# Designing a minibinder for a bacterial DUF4442 domain-containing protein

Target sequence: MKLADLSLASLAGTSRRNTFRDLWDRLHRLPGGKRLFSRIIGIMAPYTATIHAHVEVLERGRAEVTMRDRPGLRNHLSSIHAIALVNLAEIAGNIALSYALPDDARFIVAGLSIEYLKKARGDLRAVCECPVPATSERAEYQIPVSVRDATGAEVARAVLRSLVGPKKQA

Starting binder sequence: PDLFAAGFLALFLYLREREDETADEILAEFLRRWEANPLAGDDDADDDDGDRVSMTERIELPDDGTVLRVDVDADGDDVEATVREV

The two are predicted to dock like this:
């Protein structure tokens, strides 16, 4: 199997089952399983891997993803770079939707908006409370993501605009 | 490239396709080996053509002693993983 052609959307979109959800459900209960799951995302989305995100919570309608502060993520003012915040918000929203999708559904991201509310310093947590599509019927969903610092304060707020539809025939 | 993560994904897909009832035990063992070697897939080869790396793992099935061989080969961005009985 060539893994270079896989993506988060592809895992949810090309089989008769939601492989993304199946993988998390199997792994998260095992010691080190969340860490391995987070590394597997990095294989499928190499640009996303640059922030070293860690998936802590993934369930129907919700995801929580953490990102540790480190020098490689900081801007010239010693705050975490705005683009790293975009990356974190996008992964949180995309995995929340990927987990929630019916077996016969797929999606693509059509847009992302983000508002920066506070300087981002220290470890961050992105929280997504995601709409849960009931069917694979073509529809657009707005996927809100809140990015919070260690004190719980919201440093950024994003909305992904995602187009859900049926999987392609094999 | 994260060779162990690629191997795990390949093993997971292999076992799911076969609906193997011992899949949890096999995956837990594979993960345990990764936890025991936290630098697995960490590569400090930095040569002119130094992107080529590989990994092989063998896991004995608990039911009948059948051995699965997991092979992962990476050449730059091209990662291939296979699982087979031996």

All structures and binding effects here are computed rather than measured, so they may be mistaken.

## Round 1: D2F, W34K and A81V

How does the starting binder, our first reference, respond to these swaps?

Prediction: It binds far worse, and the reference stays.

In the reference, the binder's loop residue D2 forms a salt bridge with target R39, W34 in helix 2 rests against target R35, L36 and R39, and A81 in strand 3 makes a backbone hydrogen bond to target M1. The variant cannot be placed reliably. Losing an acid and adding a lysine near arginines could both hurt.

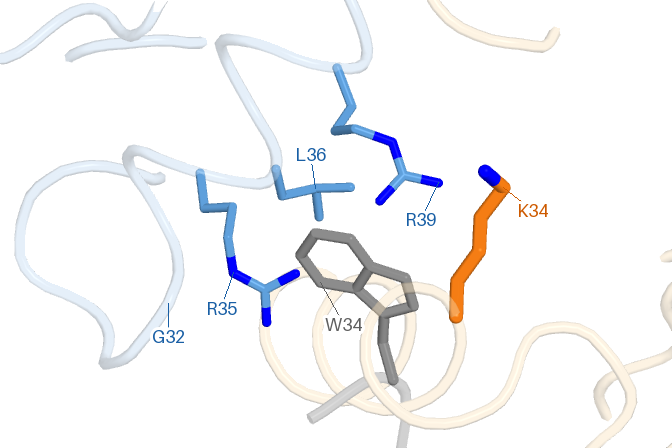
W34K near target R35, L36 and R39, with the variant overlaid on the earlier pose (old side chain gray, new orange, target blue). In every panel, a dashed line is a polar contact in that particular model; the description keeps to bonds found in a majority of the models.

## Round 2: E35R and T82E

What follows from reversing a charge in helix 2 and adding one in strand 3?

Prediction: The variant binds better and becomes the reference.

Binder position 35 trades a salt bridge with target R35 for packing against target P31. Binder T82 only grazed target M1, and E82 has no lasting partner. Binder L9 and D77 also reach target M44 and P46, respectively. The added packing may outweigh the lost ion pair.

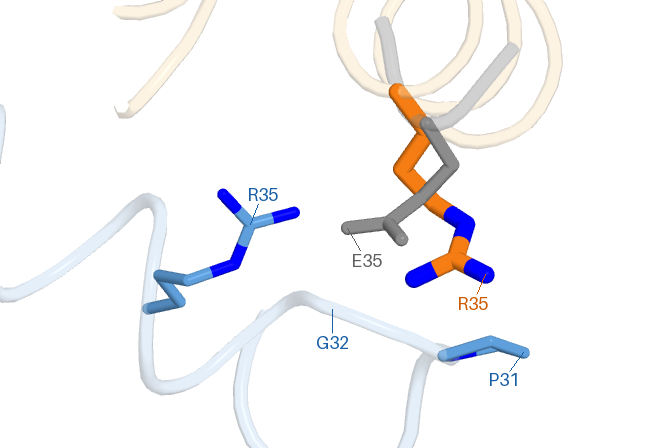
E35R beside target P31, G32 and R35.

## Round 3: R35K and D43F

How do a lysine in helix 2 and a phenylalanine in helix 3 fare?

Prediction: Binding is far worse, so neither is kept.

Binder K35 loses the arginine's contact with target P31 and sits near the like-charged target R35. Binder D43 paired with target R39 and touched target H52, but F43 holds neither. Either change could be responsible.

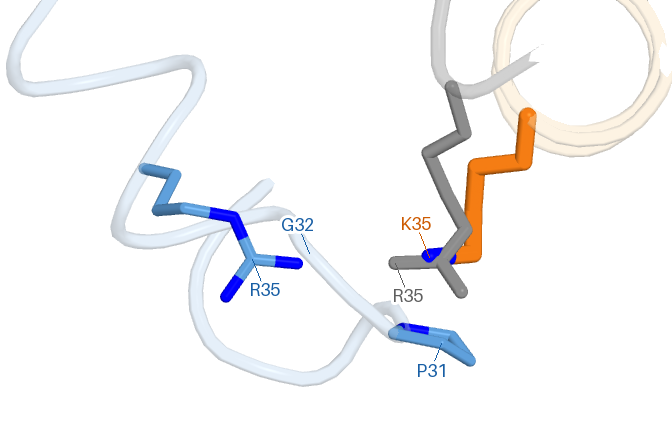
R35K with target P31, G32 and R35.

## Round 4: R16Q and I26V

What happens with glutamine in helix 1 and valine in helix 2?

Prediction: This pair binds better and carries forward.

Binder R16 had a hydrogen bond to target T19 and a salt bridge to target D22, but lay close to the positive target R17. Neutral Q16 only brushes all three, so relief from repulsion may outweigh the lost bonds. Binder position 26 has no steady contact before or after.

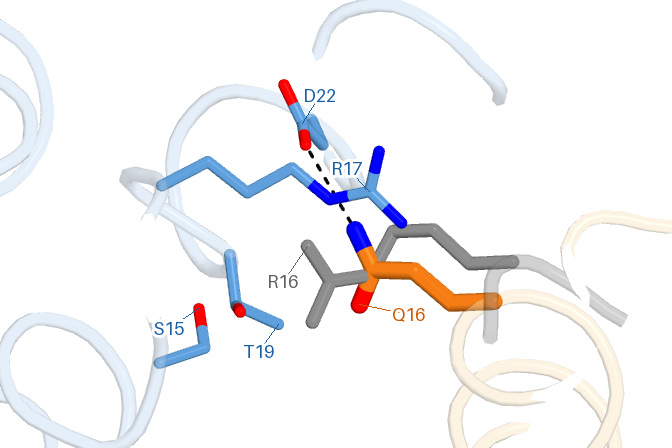
R16Q near target R17, T19 and D22.

## Round 5: L31V and V79I

What does exchanging branched side chains in helix 2 and strand 3 do?

Prediction: Binding is about the same, and the reference stands.

Binder V31 keeps leucine's contacts with target L30 and L36 but loses target G33. Binder I79 retains the backbone bond to target L3, while its packing moves from L3 to target I43. Both sites remain hydrophobic, which may explain the tolerance.

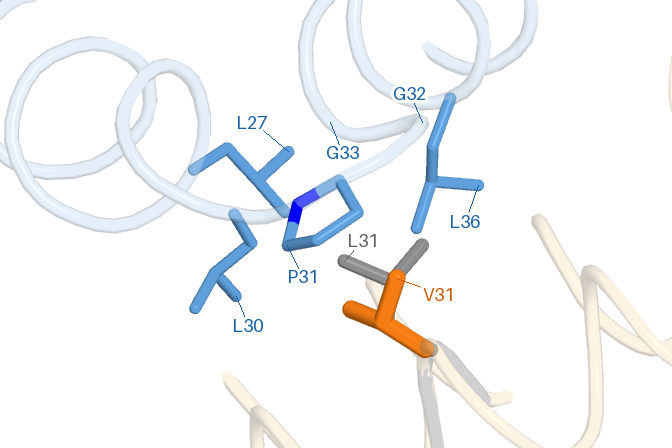
L31V among target L30, G33 and L36.

## Round 6: F8V, L9I and R35G

What comes of two swaps in helix 1 and a glycine in helix 2?

Prediction: The design binds far worse and is set aside.

No dependable pose emerges. In the reference, binder F8 contacts target L27, L36 and I40, binder L9 contacts target L3, I40 and M44, and binder R35 lies against target P31 and G32. Valine may underfill this hydrophobic patch, and all three new residues are less suited to helices.

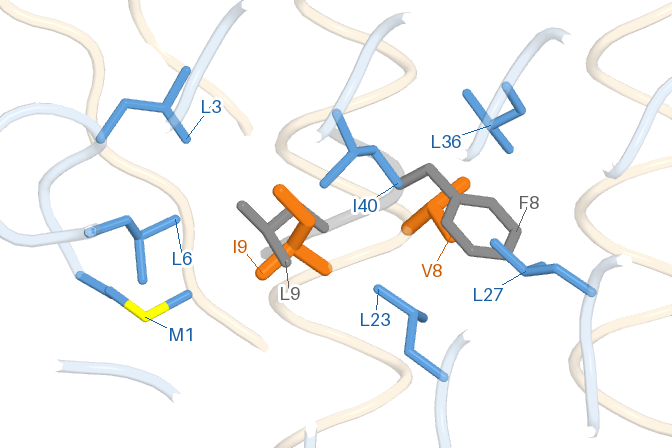
L9I and F8V with target L3, L27, L36 and I40.

## Round 7: F8Q and L13M

How does helix 1 take glutamine and methionine?

Prediction: Far worse binding leaves the reference unchanged.

The model finds no convincing placement. Binder L13 had touched target M1, and methionine is a fairly conservative replacement. The likelier cause is glutamine, which puts a polar amide where binder F8 met the hydrophobic target L27, L36 and I40.

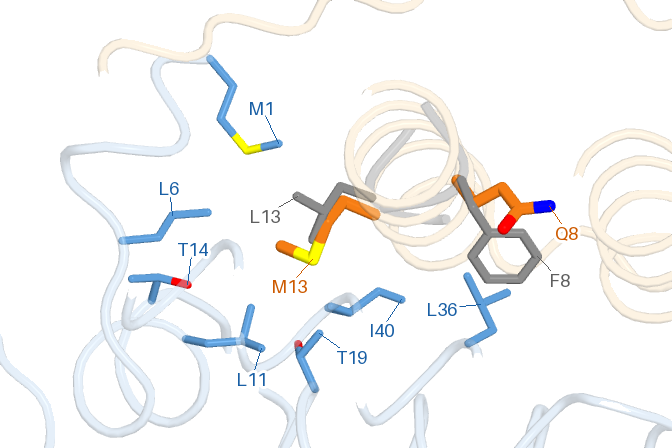
F8Q and L13M near target M1, L36 and I40.

## Round 8: T22D and R35E

What is the effect of two acids in helix 2?

Prediction: The variant binds worse and is dropped.

Binder E35 restores the salt bridge to target R35 but gives up target P31 and G32. Binder position 22 has no steady partner either way, and contacts with target I43 and P46 disappear elsewhere. As in round 2, the ion pair seems less useful than touching the P31 loop.

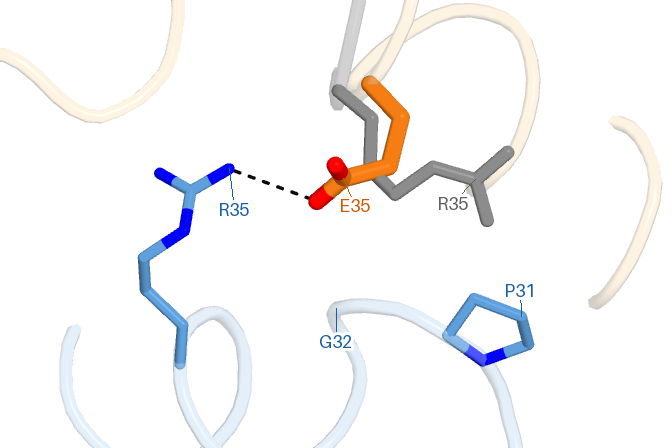
R35E beside target P31, G32 and R35.

## Round 9: F8Y, Q16N and R35K

How do three conservative swaps across helices 1 and 2 combine?

Prediction: Together they bind better, giving a new reference.

Binder Y8 keeps the ring's contacts with target L27, L36 and I40, and binder N16 only skims target T19 and D22. Binder K35 replaces packing on target P31 and G32 with a hydrogen bond to the P31 backbone. That bond may help, though no swap is isolated. Lysine also appeared in round 3, which casts suspicion on D43F there.

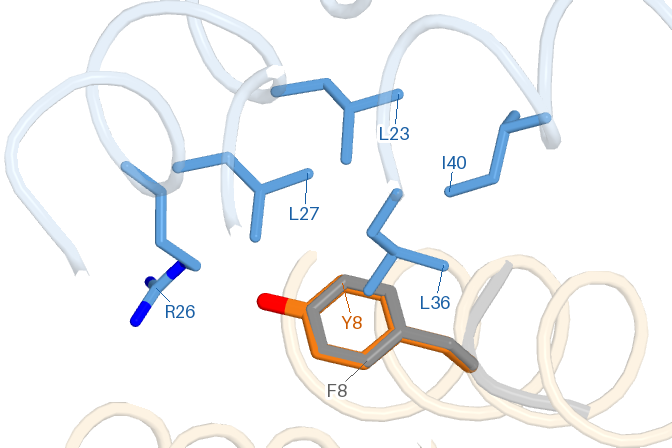
F8Y among target L27, L36 and I40.

## Round 10: Y8F and I59L

What happens when helix 1 regains phenylalanine and strand 1 takes leucine?

Prediction: The pair binds far worse and is not adopted.

Binder F8 touches the same target residues as Y8, and binder position 59 stays off the interface. Elsewhere, binder K35 loses its hydrogen bond to target P31, while binder A6 and L27 lose target I43 and R26. Contacts at the swapped sites do not explain so large a drop.

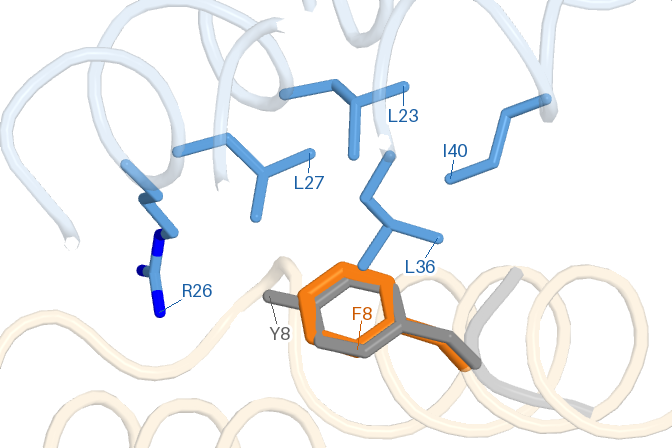
Y8F with target L27, L36 and I40.

## Round 11: Y8F and V79I

How does the same helix 1 swap fare with isoleucine in strand 3?

Prediction: Binding is worse, so the reference holds.

Binder F8 again keeps tyrosine's partners. Binder I79 preserves the backbone bond to target L3 but stops packing against it. Binder E19 gains a salt bridge to target R16, while binder D43 and D46 lose theirs to target R39. V79I was tolerated in round 5, hinting that tyrosine's hydroxyl matters.

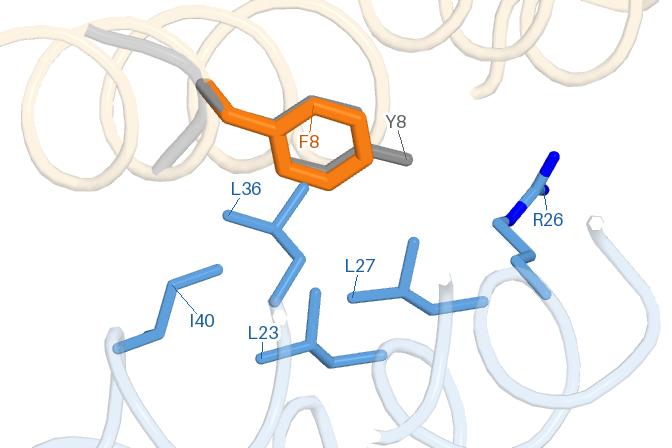
Y8F near target L27, L36 and I40.

## Round 12: D2F and A23W

What do aromatic rings do in the opening loop and helix 2?

Prediction: They make binding far worse and are discarded.

The complex has no trustworthy pose. Phenylalanine cannot reproduce binder D2's salt bridge to target R39, and tryptophan adds bulk where binder A23 just grazed target R26. Round 1 also paired D2F with an uncertain pose, suggesting that the acid matters.

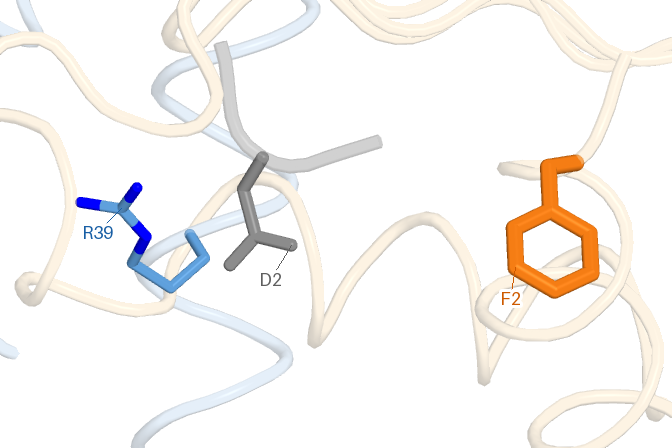
D2F near target R39, with the variant overlaid on the earlier pose.

## Round 13: A23Q and D43Q

What results from glutamines in helices 2 and 3?

Prediction: This version binds worse, and the reference remains.

Binder Q23 turns a glancing contact with target R26 into packing and a hydrogen bond. However, binder Q43 loses target R39 and H52, and binder D46 also parts from R39. Two lost salt bridges probably outweigh the gain.

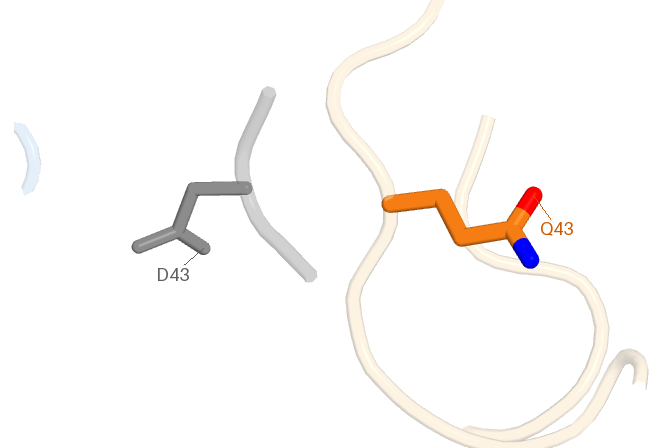
D43Q, with the old binder overlaid on the new pose and no target residue close enough to draw.

## Round 14: W34Y and A40G

How do tyrosine in helix 2 and glycine in the following loop affect binding?

Prediction: The binder does worse, and both swaps are left behind.

Binder W34 lay against target R35 and L36, whereas Y34 only skims target R39. Binder G40 loses alanine's faint contact with target R35. Helix 1 gains contacts, but binder K35's hydrogen bond and D43's salt bridge go. The smaller ring may be unable to fill tryptophan's place.

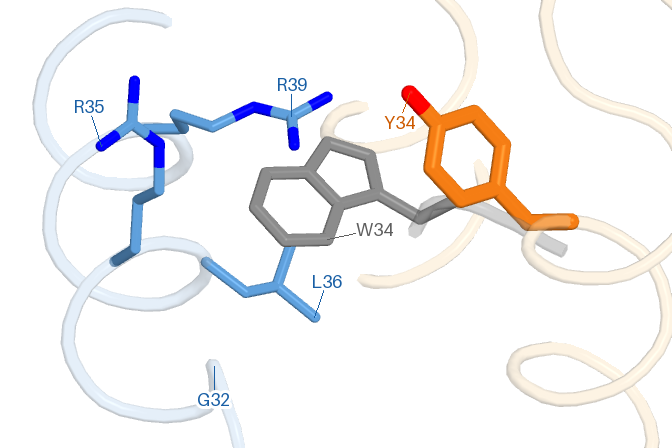
W34Y with target R35, L36 and R39.

## Round 15: A6L and D46Q

What follows from leucine in helix 1 and glutamine in helix 3?

Prediction: The result is far worse binding, with no change of reference.

Binder L6 keeps target I43 and adds target L3. Binder Q46 loses the salt bridge to target R39, and binder D77 leaves target P46. The missing charge is a plausible cause, though leucine could also crowd the fit.

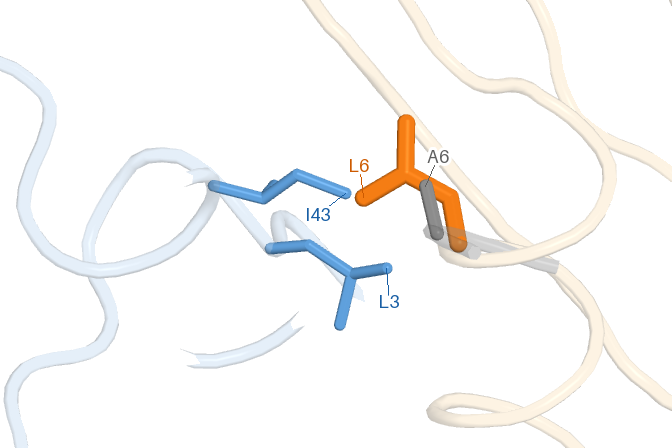
A6L beside target L3 and I43.

## Round 16: A23S and D43K

What happens with serine in helix 2 and a charge reversal in helix 3?

Prediction: The variant binds far worse and goes no further.

Binder S23 grazes target R26 just as alanine did. Binder K43 loses target R39 and H52, and binder D46's salt bridge breaks too. Repulsion between lysine and R39 may explain why this drop exceeds that of round 13.

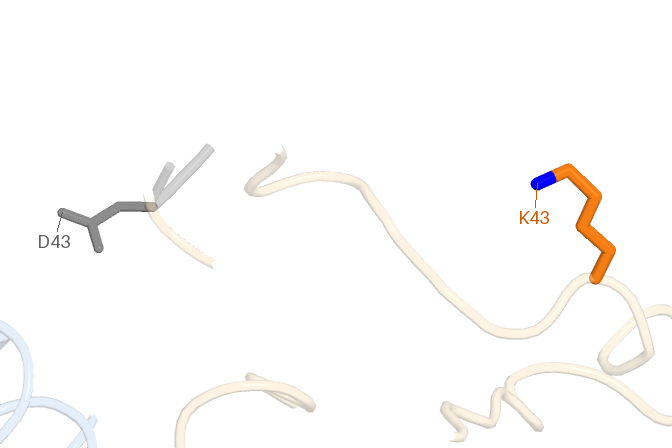
D43K, with the old binder overlaid on the new pose and no target residue near enough to show.

## Round 17: Y8F, L31V and V79I

How does the round 5 pair behave alongside Y8F?

Prediction: The trio binds worse and is not kept.

Binder F8 retains tyrosine's partners, but binder V31 loses target L36 and touches only L30. Binder I79 loses its backbone bond and packing with target L3, and binder K35's hydrogen bond goes. Every Y8F variant has fallen behind, which points toward tyrosine, although other swaps always accompany it.

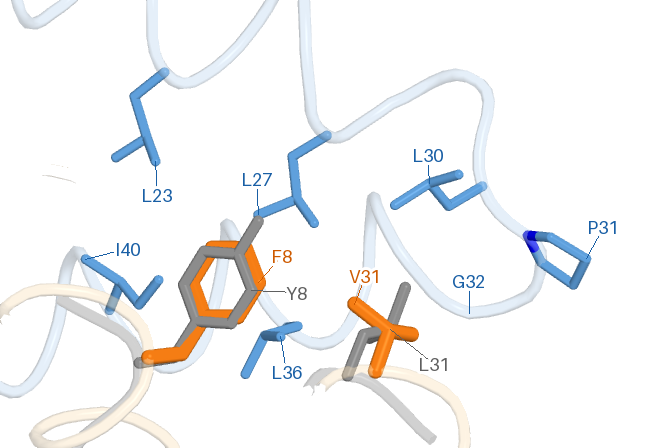
Y8F and L31V among target L27, L30, L36 and I40.

## Round 18: W34M and K35F

What do two neighbouring hydrophobic swaps in helix 2 do?

Prediction: Binding is far worse, and the reference is retained.

Binder M34 fails to hold tryptophan's partners, target R35 and L36. Binder F35 has no side-chain donor to replace lysine's hydrogen bond to target P31, and makes no lasting contact. Hydrophobicity alone seems insufficient here.

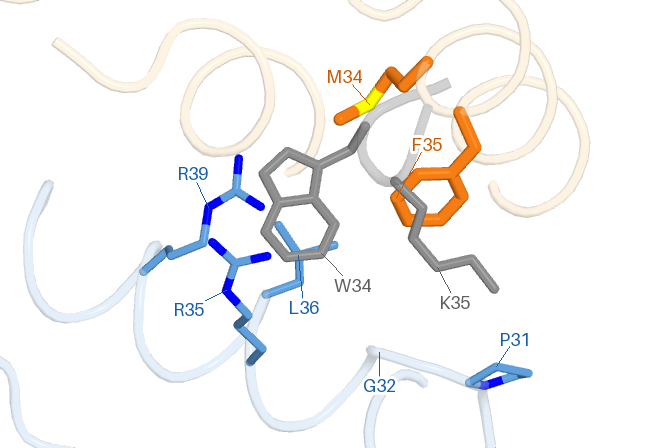
W34M and K35F near target P31, R35 and L36.

## The resulting design

The round 9 design is the best overall. It carries F8Y, R16N, I26V, E35K and T82E, has a confidently modelled interface, and is predicted to bind far better than the start.

Final binder sequence: PDLFAAGYLALFLYLNEREDETADEVLAEFLRRWKANPLAGDDDADDDDGDRVSMTERIELPDDGTVLRVDVDADGDDVEAEVREV

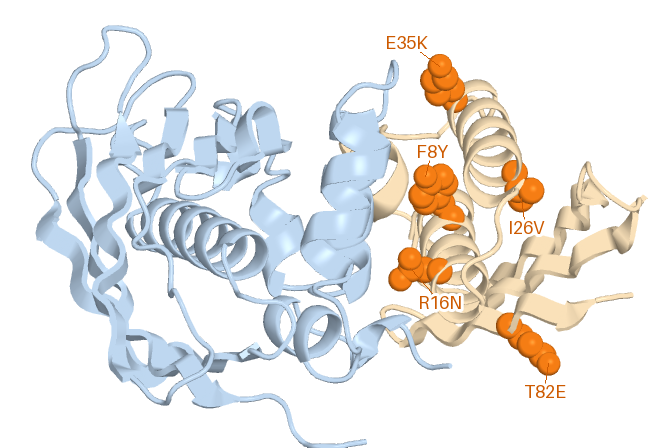
The final complex, with the target pale blue, the binder pale orange and the side chains changed from the start as orange spheres.

## What this target wants from a binder

Every round combines swaps, so preferences at single positions are inferences.

The predictions favor hydrophobic packing by binder helices 1 and 2. Position 8 suits an aromatic ring, preferably tyrosine, against target L27, L36 and I40, supported by L9, F12 and L31. Position 34 suits tryptophan against target R35 and L36. At 35, lysine or arginine can reach the target's P31 loop.

They also favor acids at binder positions 2, 43 and 46 around target R39, and a neutral amide at 16, near target R17. The binder's V79 and A81 supply backbone hydrogen bonds to target L3 and M1.

The modelled results argue against removing those acids, putting valine or glutamine at 8, replacing W34, or choosing glutamate, glycine or phenylalanine at 35. An extra contact, as at binder positions 6 and 23, does not ensure better predicted binding when salt bridges to target R39 are lost alongside it.